# Side-chain swaps in an antibody Fv modelled against ribosomal protein uS17

A lysine near the target's C-terminus, ringed by light-chain aspartates in the starting model, was the most distinctive residue of the site. The target was small ribosomal subunit protein uS17 from the Patescibacteria group, and the binder was an antibody Fv.

Target sequence: MKTFTGTVISLASQKTASVEVETSKIHPLYKKIVRRSKKFPCHLEDIKVNLGDKVLIQECRPVSKTKHFKVIEVIKQKEVRHS

Starting design: VH: EVQLVESGGGLVQPGGSLRLSCAASGFTFPPYNMNWVRQAPGKGLEWVGEIRSKEEGYTTHYAESVKGRFTISRDDSKNSLYLQMNSLKTEDTAVYYCARLVGRSTISNGKPVNDDPWGQGTTVTVSS VL: DIVMTQTPLSLSVTPGQPASISCKSSQSLLDSDGDNDLNWVLQKPGQSPQRLIYEASNRSSGVPDRFSGSGSGTDFTLKISRVEAEDVGVYYCMQLGGNITFGQGTKLEIK

The predicted pose of the binder on its target:
């Protein structure tokens, strides 16, 4: 089962979150990291998410024509304040 | 089942080195910051240090008592956390735990709730 | 580093009676999200630590409702409404607002 970590960018629909997943590729010519992102419509079942939450999404049987992923976990990691 | 299993503890002389390992299973390991915590015999819990996720640059932070002597690393492809301990002192004698200490539990339909797991610990004894 | 001070360090309780443990931090643990970065952890005899309470007042899965956490900012309390034999062990408060630190621990015994 494919899994990705992404950020909740939209909650406009009931039981659906739009999750943005960043990918990185090395440009074959310049040997530099190229950052790209993809948006996944993800199903919400018995899980509460907020805009901006970092989440783990997992491939599942399609819930609808476009929902092939579900949110399985909200990743809560407090920023540690270091001096 | 969510598990953390430490290994590599043992008896070592002062000034020696030891490398501890922690194998994670039952949860997706790479996005989480990970911690080492130790407990000297008969004493309380003492945080040793952390290593942050790849997204946060694998940065590390250490308790002052171990800074410069201990190095935390991870291998996300093996779901593993490591503690390299150098220049060991008798006061480093403790049970060493790996732990995920920064998440909160959620309930997902058909998925287990992930608490902040602790391993069973591995014992390090630094003695002449 | 944020210093965590627990009181009492030892507590002997008759079964069925309440217990209360205080934890004070040297700096506010209230974060920018409005959450208190304070957990309570129990280490039963011969076992690894386990989380009881997160964000000051939320019980972890499987923790009985006789355990409750309260407080905000710098002052926090763990209460056990009716102590049972299985509650024996050492209770630690733990802060996650900076480099993680623990209180000294409170050993709970049955008398």
């Amino acid at each position: 089962m494919k899994t990705f970590t992404g950020t909740v960018i939209s909650l406009a629909s009931q039981k659906t979150a739009s999750v943005e997943v960043e990918t990185s590729k090395i440009h074959p010519l310049y040997k530099k990291i190229v950052r790209r992102s993809k948006k996944f419509p993800c199903h919400l079942e018995d899980i509460k998410v907020n805009l901006g939450d970092k989440v783990l999404i997992q491939e599942c049987r399609p819930v609808s024509k476009t929902k092939h992923f579900k949110v399985i976990e909200v990743i809560k990691q407090k920023e540690v304040r270091h001096s | 089942e969510v598990q953390l299993v430490e290994s590599g503890g043992g008896l070592v002389q002062p000034g020696g080195s030891l490398r501890l390992s922690c194998a994670a299973s039952g949860f997706t390991f790479p996005p989480y910051n990970m911690n080492w915590v130790r407990q000297a015999p008969g004493k309380g819990l003492e945080w040793v240090g952390e290593i942050r996720s790849k997204e946060e640059g694998y940065t590390t932070h250490y308790a002052e008592s171990v800074k410069g002597r201990f190095t935390i690393s991870r291998d996300d492809s093996k779901n593993s956390l490591y503690l390299q301990m150098n220049s060991l002192k008798t006061e480093d004698t403790a049970v060493y735990y790996c732990a995920r200490l920064v998440g909160r539990s959620t309930i997902s339909n058909g998925k287990p709730v992930n608490d902040d797991p602790w391993g069973q610990g591995t014992t390090v004894t630094v003695s002449s | 580093d944020i210093v965590m001070t627990q009181t009492p360090l030892s507590l002997s309780v008759t079964p069925g009676q309440p217990a209360s443990i205080s934890c004070k931090s040297s700096q506010s643990l209230l974060d920018s999200d409005g959450d208190n970065d304070l957990n309570w952890v129990l280490q039963k005899p011969g076992q690894s630590p386990q989380r009881l309470i997160y964000e000051a007042s939320n019980r972890s899965s499987g923790v009985p409702d006789r355990f409750s956490g309260s407080g905000s900012g710098t002052d926090f309390t763990l209460k056990i409404s009716r102590v049972e034999a299985e509650d024996v062990g050492v209770y630690y408060c733990m802060q996650l607002g900076g480099n993680i630190t623990f209180g000294q621990g409170t050993k709970l015994e049955i008398k």

All structures and binding outcomes were computed, not measured. Binder residues carry the prefix H: (heavy chain) or L: (light chain), and target residues, such as that lysine, Lys78, carry none. Numbering is sequential along each chain and follows no antibody scheme. Each round was built on, and compared with, the best variant so far, called the working design.

## Round 1: H:E50L

H:Glu50, in CDR-H2, hydrogen-bonded to His82 in the target's tail. Introducing leucine left predicted affinity about unchanged, and the swap was not kept. The variant could not be placed reliably, so how it accommodated the loss of the polar group was unclear.

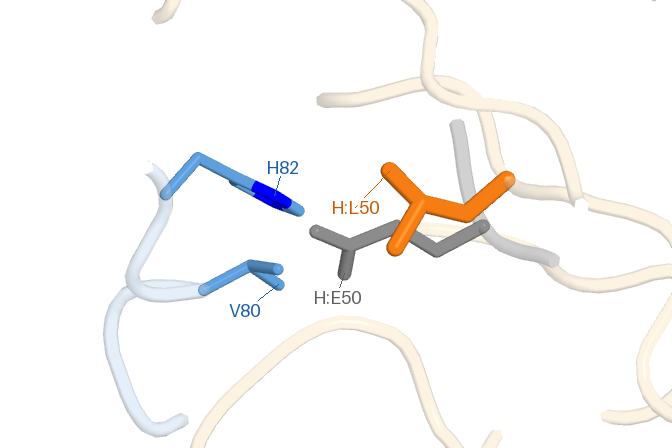
H:E50L beside Val80 and His82, with the old side chain gray, the new one orange and target residues blue. The close-ups each come from a single predicted structure, whose polar contacts are dashed; the text follows the consensus of the predictions, so the two can differ.

## Round 2: H:V102P

H:Val102, in CDR-H3, rested against Gln77. With proline there, modelled binding was preserved, and valine stayed. Proline lay against Lys78 and Val80 and made a main-chain hydrogen bond with Lys78, while H:Pro31 lost its backbone bond to Gln77. Gains along the tail may have been offset by that loss.

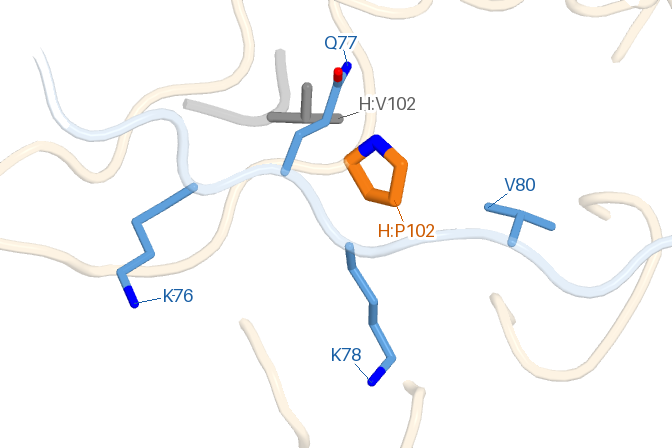
H:V102P with Lys76, Gln77, Lys78 and Val80.

## Round 3: H:R52D

H:Arg52, in CDR-H2, only grazed Lys78, Glu79 and Val80. In silico, the aspartate variant's affinity declined relative to the working design. No dependable structure emerged, but reversing the charge beside Glu79 plausibly turned attraction into repulsion.

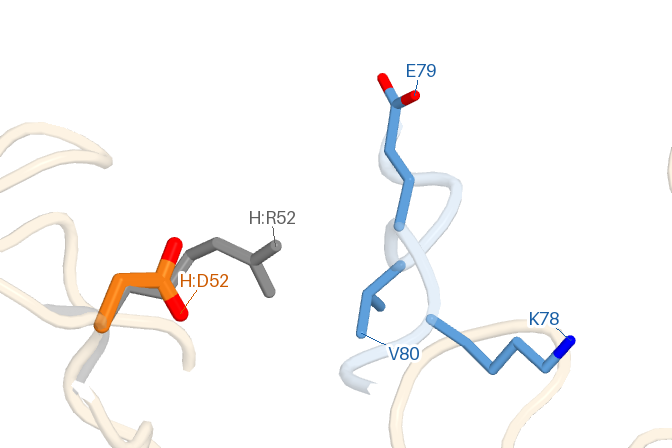
H:R52D overlaid on the earlier pose, near Lys78, Glu79 and Val80.

## Round 4: H:Y32N

H:Tyr32, in CDR-H1, hydrogen-bonded to Glu73 and lay against it, Ile75 and Gln77. The predicted consequence of asparagine was weakened binding. Its contacts were uncertain, although a short amide probably could not match the ring's reach or its cover of Ile75.

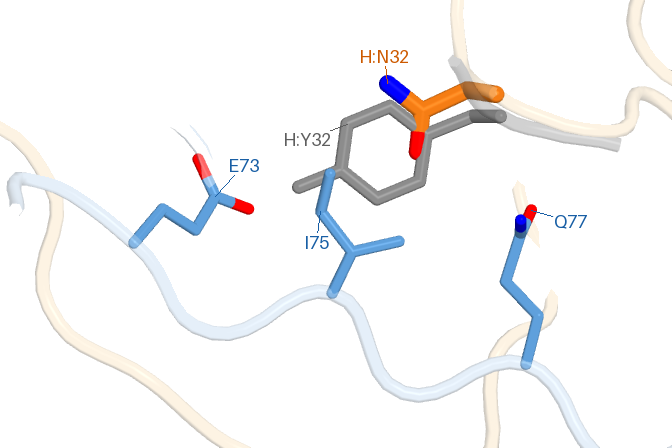
H:Y32N superimposed on the earlier pose, with Glu73, Ile75 and Gln77.

## Round 5: H:T106M

H:Thr106, in CDR-H3, sat against the strand residue Val74. When methionine was introduced, the computed verdict was impaired binding. The variant had no well-defined placement, so a poor fit of the longer side chain remained a conjecture.

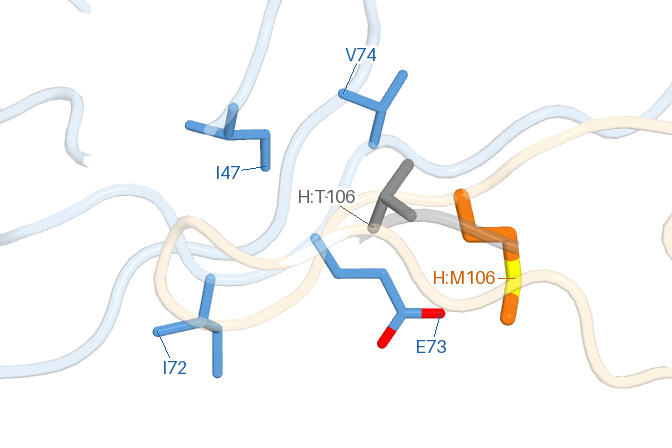
H:T106M laid onto the earlier pose, among Ile47, Ile72, Glu73 and Val74.

## Round 6: H:P31M + H:E55Y

H:Pro31 touched Ile75 and bonded to Gln77 through its backbone, while H:Glu55 formed a salt bridge with Lys54. Introducing methionine and tyrosine, respectively, decreased predicted affinity. The geometry was unresolved. Losing either proline's rigidity or the charge pair could have been responsible.

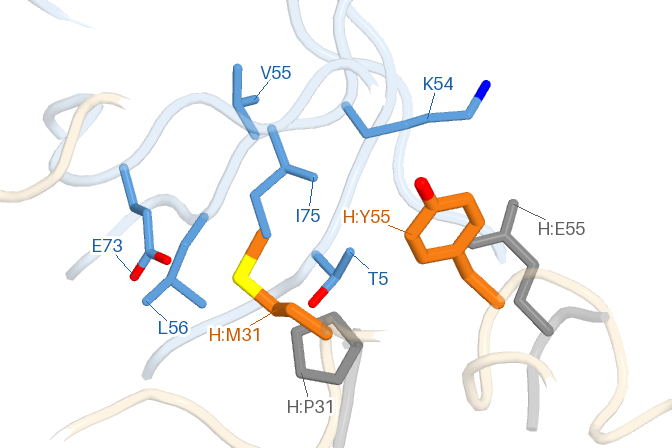
H:P31M + H:E55Y with Thr5, Lys54, Leu56 and Ile75.

## Round 7: H:P31Y

H:Pro31, the neighbour of Ile75 and Gln77, was next replaced alone. With tyrosine, modelled binding was impaired, and the starting sequence remained the working design. No trustworthy pose was obtained, but the result suggested that a compact, rigid residue suited this position better than a large aromatic one.

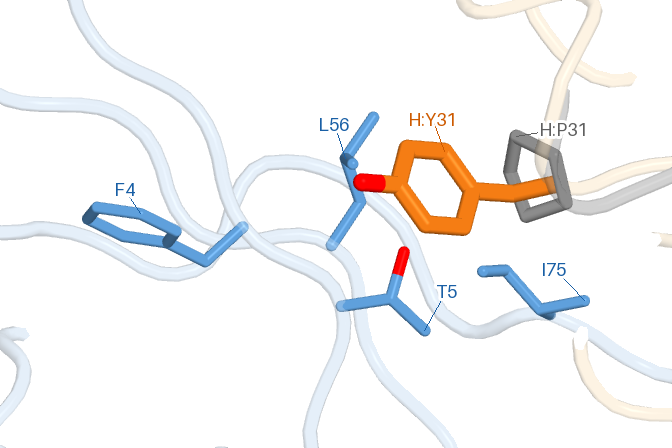
H:P31Y overlaid on the earlier pose, near Phe4, Thr5, Leu56 and Ile75.

## Round 8: H:P30Y

H:Pro30, in CDR-H1, had no consistent contact with the target. In silico, the tyrosine variant's affinity improved, and it became the working design. H:Tyr30 hydrogen-bonded to the side chain and backbone of Thr3 and leaned on Thr5, which also gained a hydrogen bond from H:Glu55. A long ring with a polar tip apparently reached a threonine-bearing strand that proline had left unused.

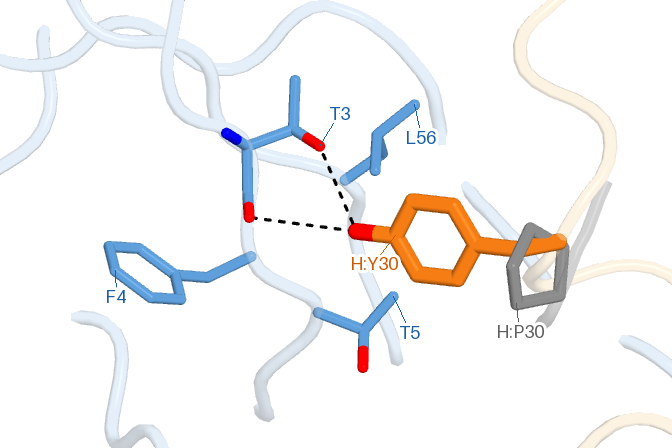
H:P30Y with Thr3, Phe4, Thr5 and Leu56.

## Round 9: H:Y30I + L:D35Q

H:Tyr30 engaged Thr3 and Thr5, whereas L:Asp35, initially paired with Lys78, no longer had a steady partner. The predicted consequence of isoleucine and glutamine at these positions was weakened binding. H:Ile30 made no lasting contact, L:Gln35 merely brushed Lys78, and H:Pro31 and H:Glu55 let go of Thr5. Removal of the tyrosine was the likelier cause, though the swaps were not separated.

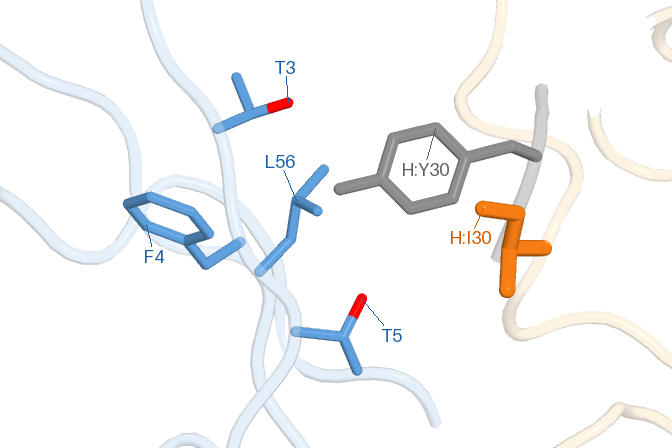
H:Y30I with Thr3, Phe4, Thr5 and Leu56.

## Round 10: H:N33Y

H:Asn33, in CDR-H1, lay against Gln77 and bonded to it through the backbone. When tyrosine was introduced, the computed verdict was no appreciable change, so asparagine stayed. Tyrosine retained those contacts and added packing and a hydrogen bond with Glu79. However, H:Glu56 now sat close to Glu79, and repulsion between the acids may have cancelled the benefit.

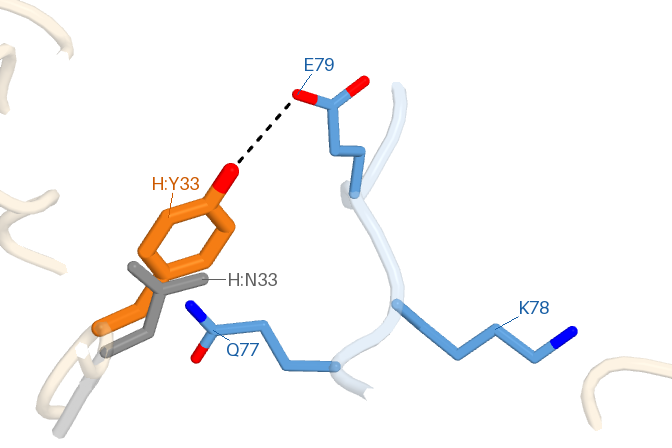
H:N33Y beside Gln77, Lys78 and Glu79.

## Round 11: H:E56K + H:R104K

H:Glu56, in CDR-H2, lacked a stable contact, and H:Arg104, in CDR-H3, pressed against the like-charged Lys76. Introducing lysine at both positions increased predicted affinity, and the pair was carried forward.

H:Lys56 settled against Glu79, which also gained a salt bridge from H:Arg52 and a hydrogen bond from H:Asn33. H:Lys104 formed a main-chain hydrogen bond with Lys76. The contacts of H:Glu55 with Thr5 and H:Thr106 with Val74 were lost. More positive surroundings for Glu79 and eased repulsion at Lys76 were both plausible reasons, and neither swap could be credited alone.

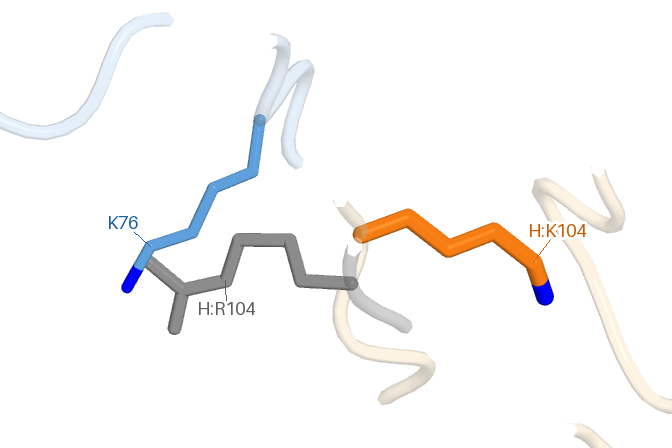
H:R104K next to Lys76.

## Round 12: H:Y32N + H:N114R

H:Tyr32 bonded to Glu73 and covered Ile75, while H:Asn114, in CDR-H3, hydrogen-bonded to the Val74 backbone. The predicted consequence of the double swap was greatly weakened binding. H:Asn32 scarcely reached Gln77, H:Arg114 found no regular partner, and H:Lys104 lost its main-chain bond to Lys76. The hold on this strand appeared to loosen. H:Y32N had already been unfavorable alone, and the arginine may have added to the cost.

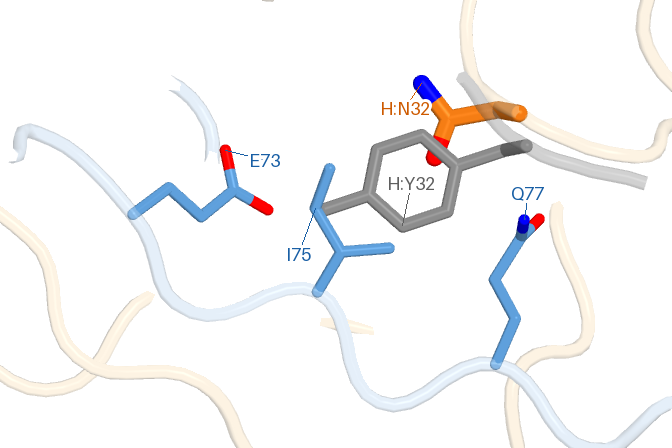
H:Y32N with Glu73, Ile75 and Gln77.

## Round 13: H:N33R

H:Asn33 now hydrogen-bonded to Glu79 as well as contacting Gln77. In silico, the arginine variant's affinity fell far below that of the working design. Arginine kept the backbone bond to Gln77 but reached the Lys78 backbone instead of pairing with Glu79. H:Lys56 parted from Glu79 and H:Trp47 from His82, and H:Lys104 lost its bond to Lys76. Since tyrosine had been tolerated earlier, excess positive charge seemed a better explanation than size alone.

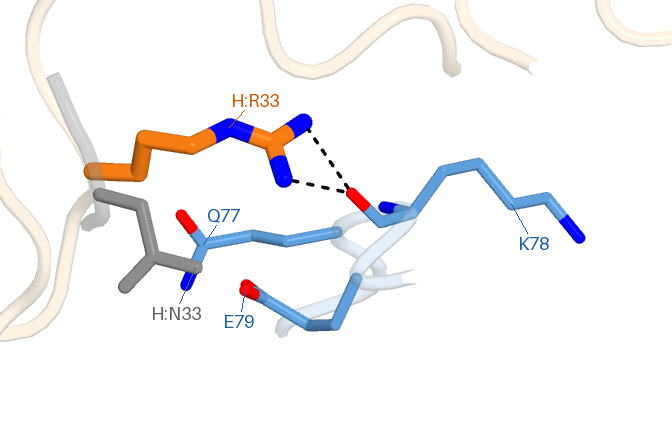
H:N33R beside Gln77, Lys78 and Glu79.

## Round 14: L:G98D

L:Gly98, in CDR-L3, made only glancing contact with Val80 and Arg81. The predicted consequence of aspartate was strengthened binding, and the swap joined the working design. L:Asp98 formed a salt bridge with Arg81 and hydrogen-bonded to the side chain and backbone of Ser83, while L:Asn99 gained a main-chain bond with Arg81. The carboxylate probably secured the end of the tail, where glycine had offered no side chain.

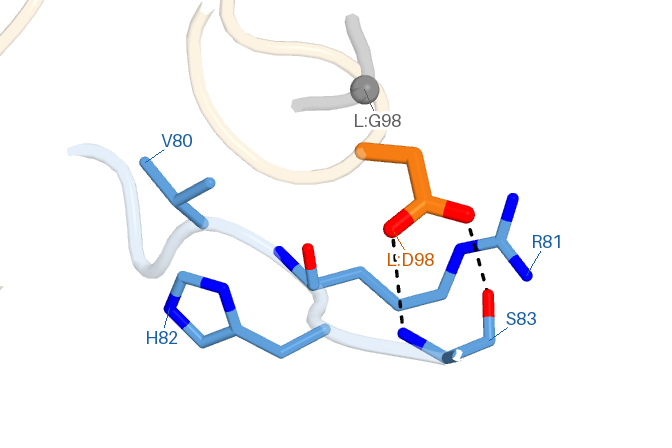
L:G98D with Val80, Arg81, His82 and Ser83.

## Round 15: L:L96Y

L:Leu96, in CDR-L3, made nonpolar contact with Val80. When tyrosine was introduced, the computed verdict was essentially unchanged binding, and leucine was retained. The ring touched both Val80 and Lys78, and the lysine exchanged its salt bridge with L:Asp37 for one with L:Asp33. This looked like a rearrangement without net gain.

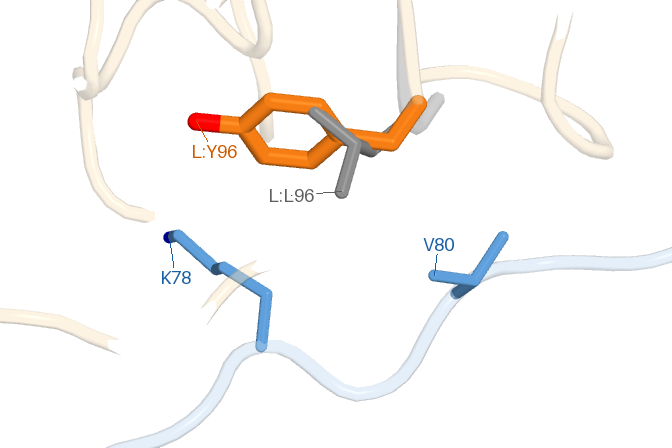
L:L96Y with Lys78 and Val80.

## Round 16: L:N99D

L:Asn99 shared a main-chain hydrogen bond with Arg81 and also bonded to His82. Introducing aspartate left predicted affinity about the same, and it was not adopted. Those bonds persisted, probably because aspartate has a similar shape and also accepts hydrogen bonds. New CDR-H3 contacts with Ile47 and Ile72 brought no evident advantage.

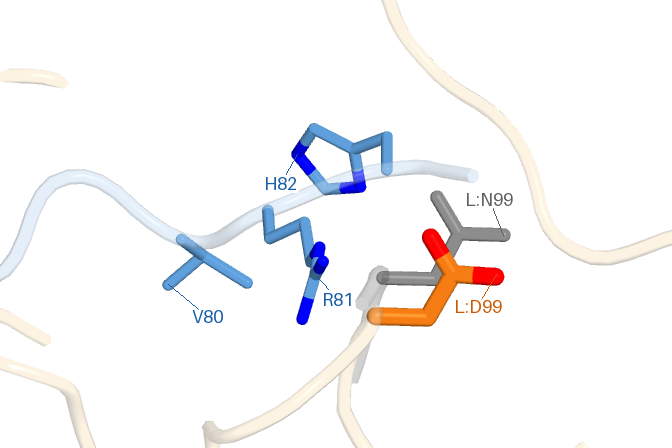
L:N99D near Val80, Arg81 and His82.

## Round 17: H:P31S + H:E50T

H:Pro31 nestled against Thr5 and Ile75 with its backbone bonded to Gln77, and H:Glu50 bonded to His82. With serine and threonine in their places, modelled binding was severely impaired. H:Ser31 kept Ile75 and Gln77, but both it and H:Tyr30 lost Thr5. H:Thr50 hardly reached His82, and L:Ile100 left Val80. Loosening the strand and tail together may have caused the large drop, though each swap's share was unknown, and leucine had earlier been tolerated in place of H:Glu50.

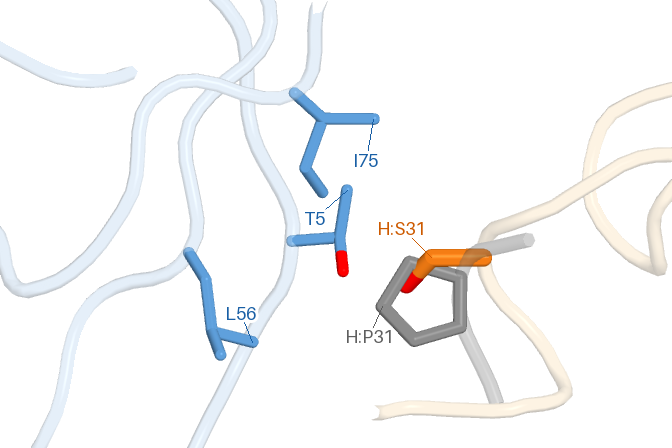
H:P31S with Thr5, Leu56 and Ile75.

## Round 18: H:P31T + H:T106K

H:Pro31 contacted Thr5, Ile75 and Gln77, while H:Thr106 only skimmed Glu73 and Val74. In silico, the double variant's affinity declined, and it was set aside. H:Lys106 made a salt bridge with Glu73, but H:Thr31, like serine, lost Thr5. The new charge pair apparently did not compensate. Either swap could have contributed, since single replacements at both positions had been unfavorable.

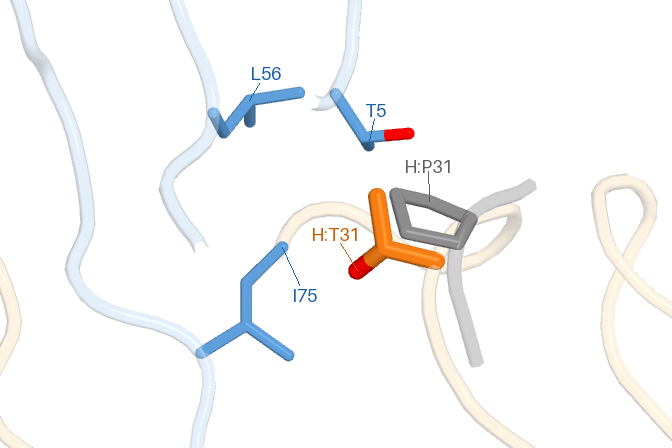
H:P31T with Thr5, Leu56 and Ile75.

## The final design

The best variant was that of round 14, carrying H:P30Y + H:E56K + H:R104K + L:G98D. Its predicted binding ranked far above that of the starting design, and its interface was modelled with moderate confidence.

Final design: VH: EVQLVESGGGLVQPGGSLRLSCAASGFTFYPYNMNWVRQAPGKGLEWVGEIRSKEKGYTTHYAESVKGRFTISRDDSKNSLYLQMNSLKTEDTAVYYCARLVGKSTISNGKPVNDDPWGQGTTVTVSS VL: DIVMTQTPLSLSVTPGQPASISCKSSQSLLDSDGDNDLNWVLQKPGQSPQRLIYEASNRSSGVPDRFSGSGSGTDFTLKISRVEAEDVGVYYCMQLGDNITFGQGTKLEIK

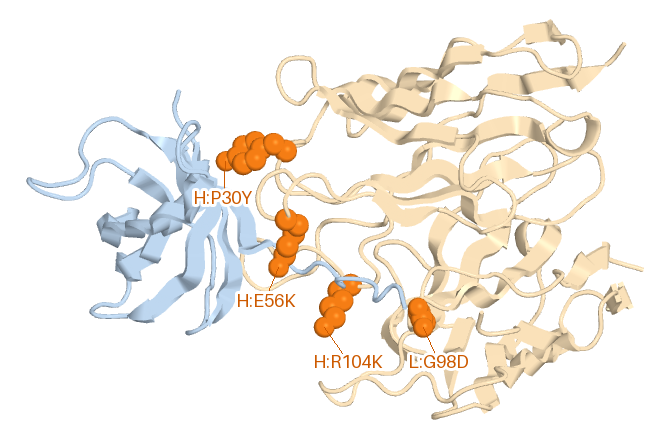
The whole final complex, with the target pale blue, the binder pale orange and side chains that differ from the start as orange spheres.

## What the predictions favored

On the target's strands, the predictions favored rings in CDR-H1: H:Tyr30 reaching Thr3, Thr5 and Leu56, compact H:Pro31 against Thr5 and Ile75, and H:Tyr32 covering Ile75 while bonding to Glu73. The acidic H:Glu55 paired with Lys54 nearby.

Along the tail, they favored complementary charges supported by backbone hydrogen bonds. L:Asp31 and L:Asp37 met Lys78, H:Arg52 and H:Lys56 joined the neutral H:Asn33 around Glu79, and L:Asp98 held Arg81 and Ser83. H:Lys104, tested only alongside H:Lys56, lay against Lys76. Nonpolar L:Leu96 and L:Ile100 covered Val80, while H:Trp47, H:Glu50, H:His61 and L:Asn99 surrounded His82.

The models disfavored aspartate at H:52, arginine at H:33, methionine at H:106 and every variant that replaced H:Tyr30, H:Pro31 or H:Tyr32, though several of those carried a second swap. Extra contacts alone were often not enough. The single swaps that improved predicted binding placed a chemically matched side chain at a nearly idle position and left the established anchors in place.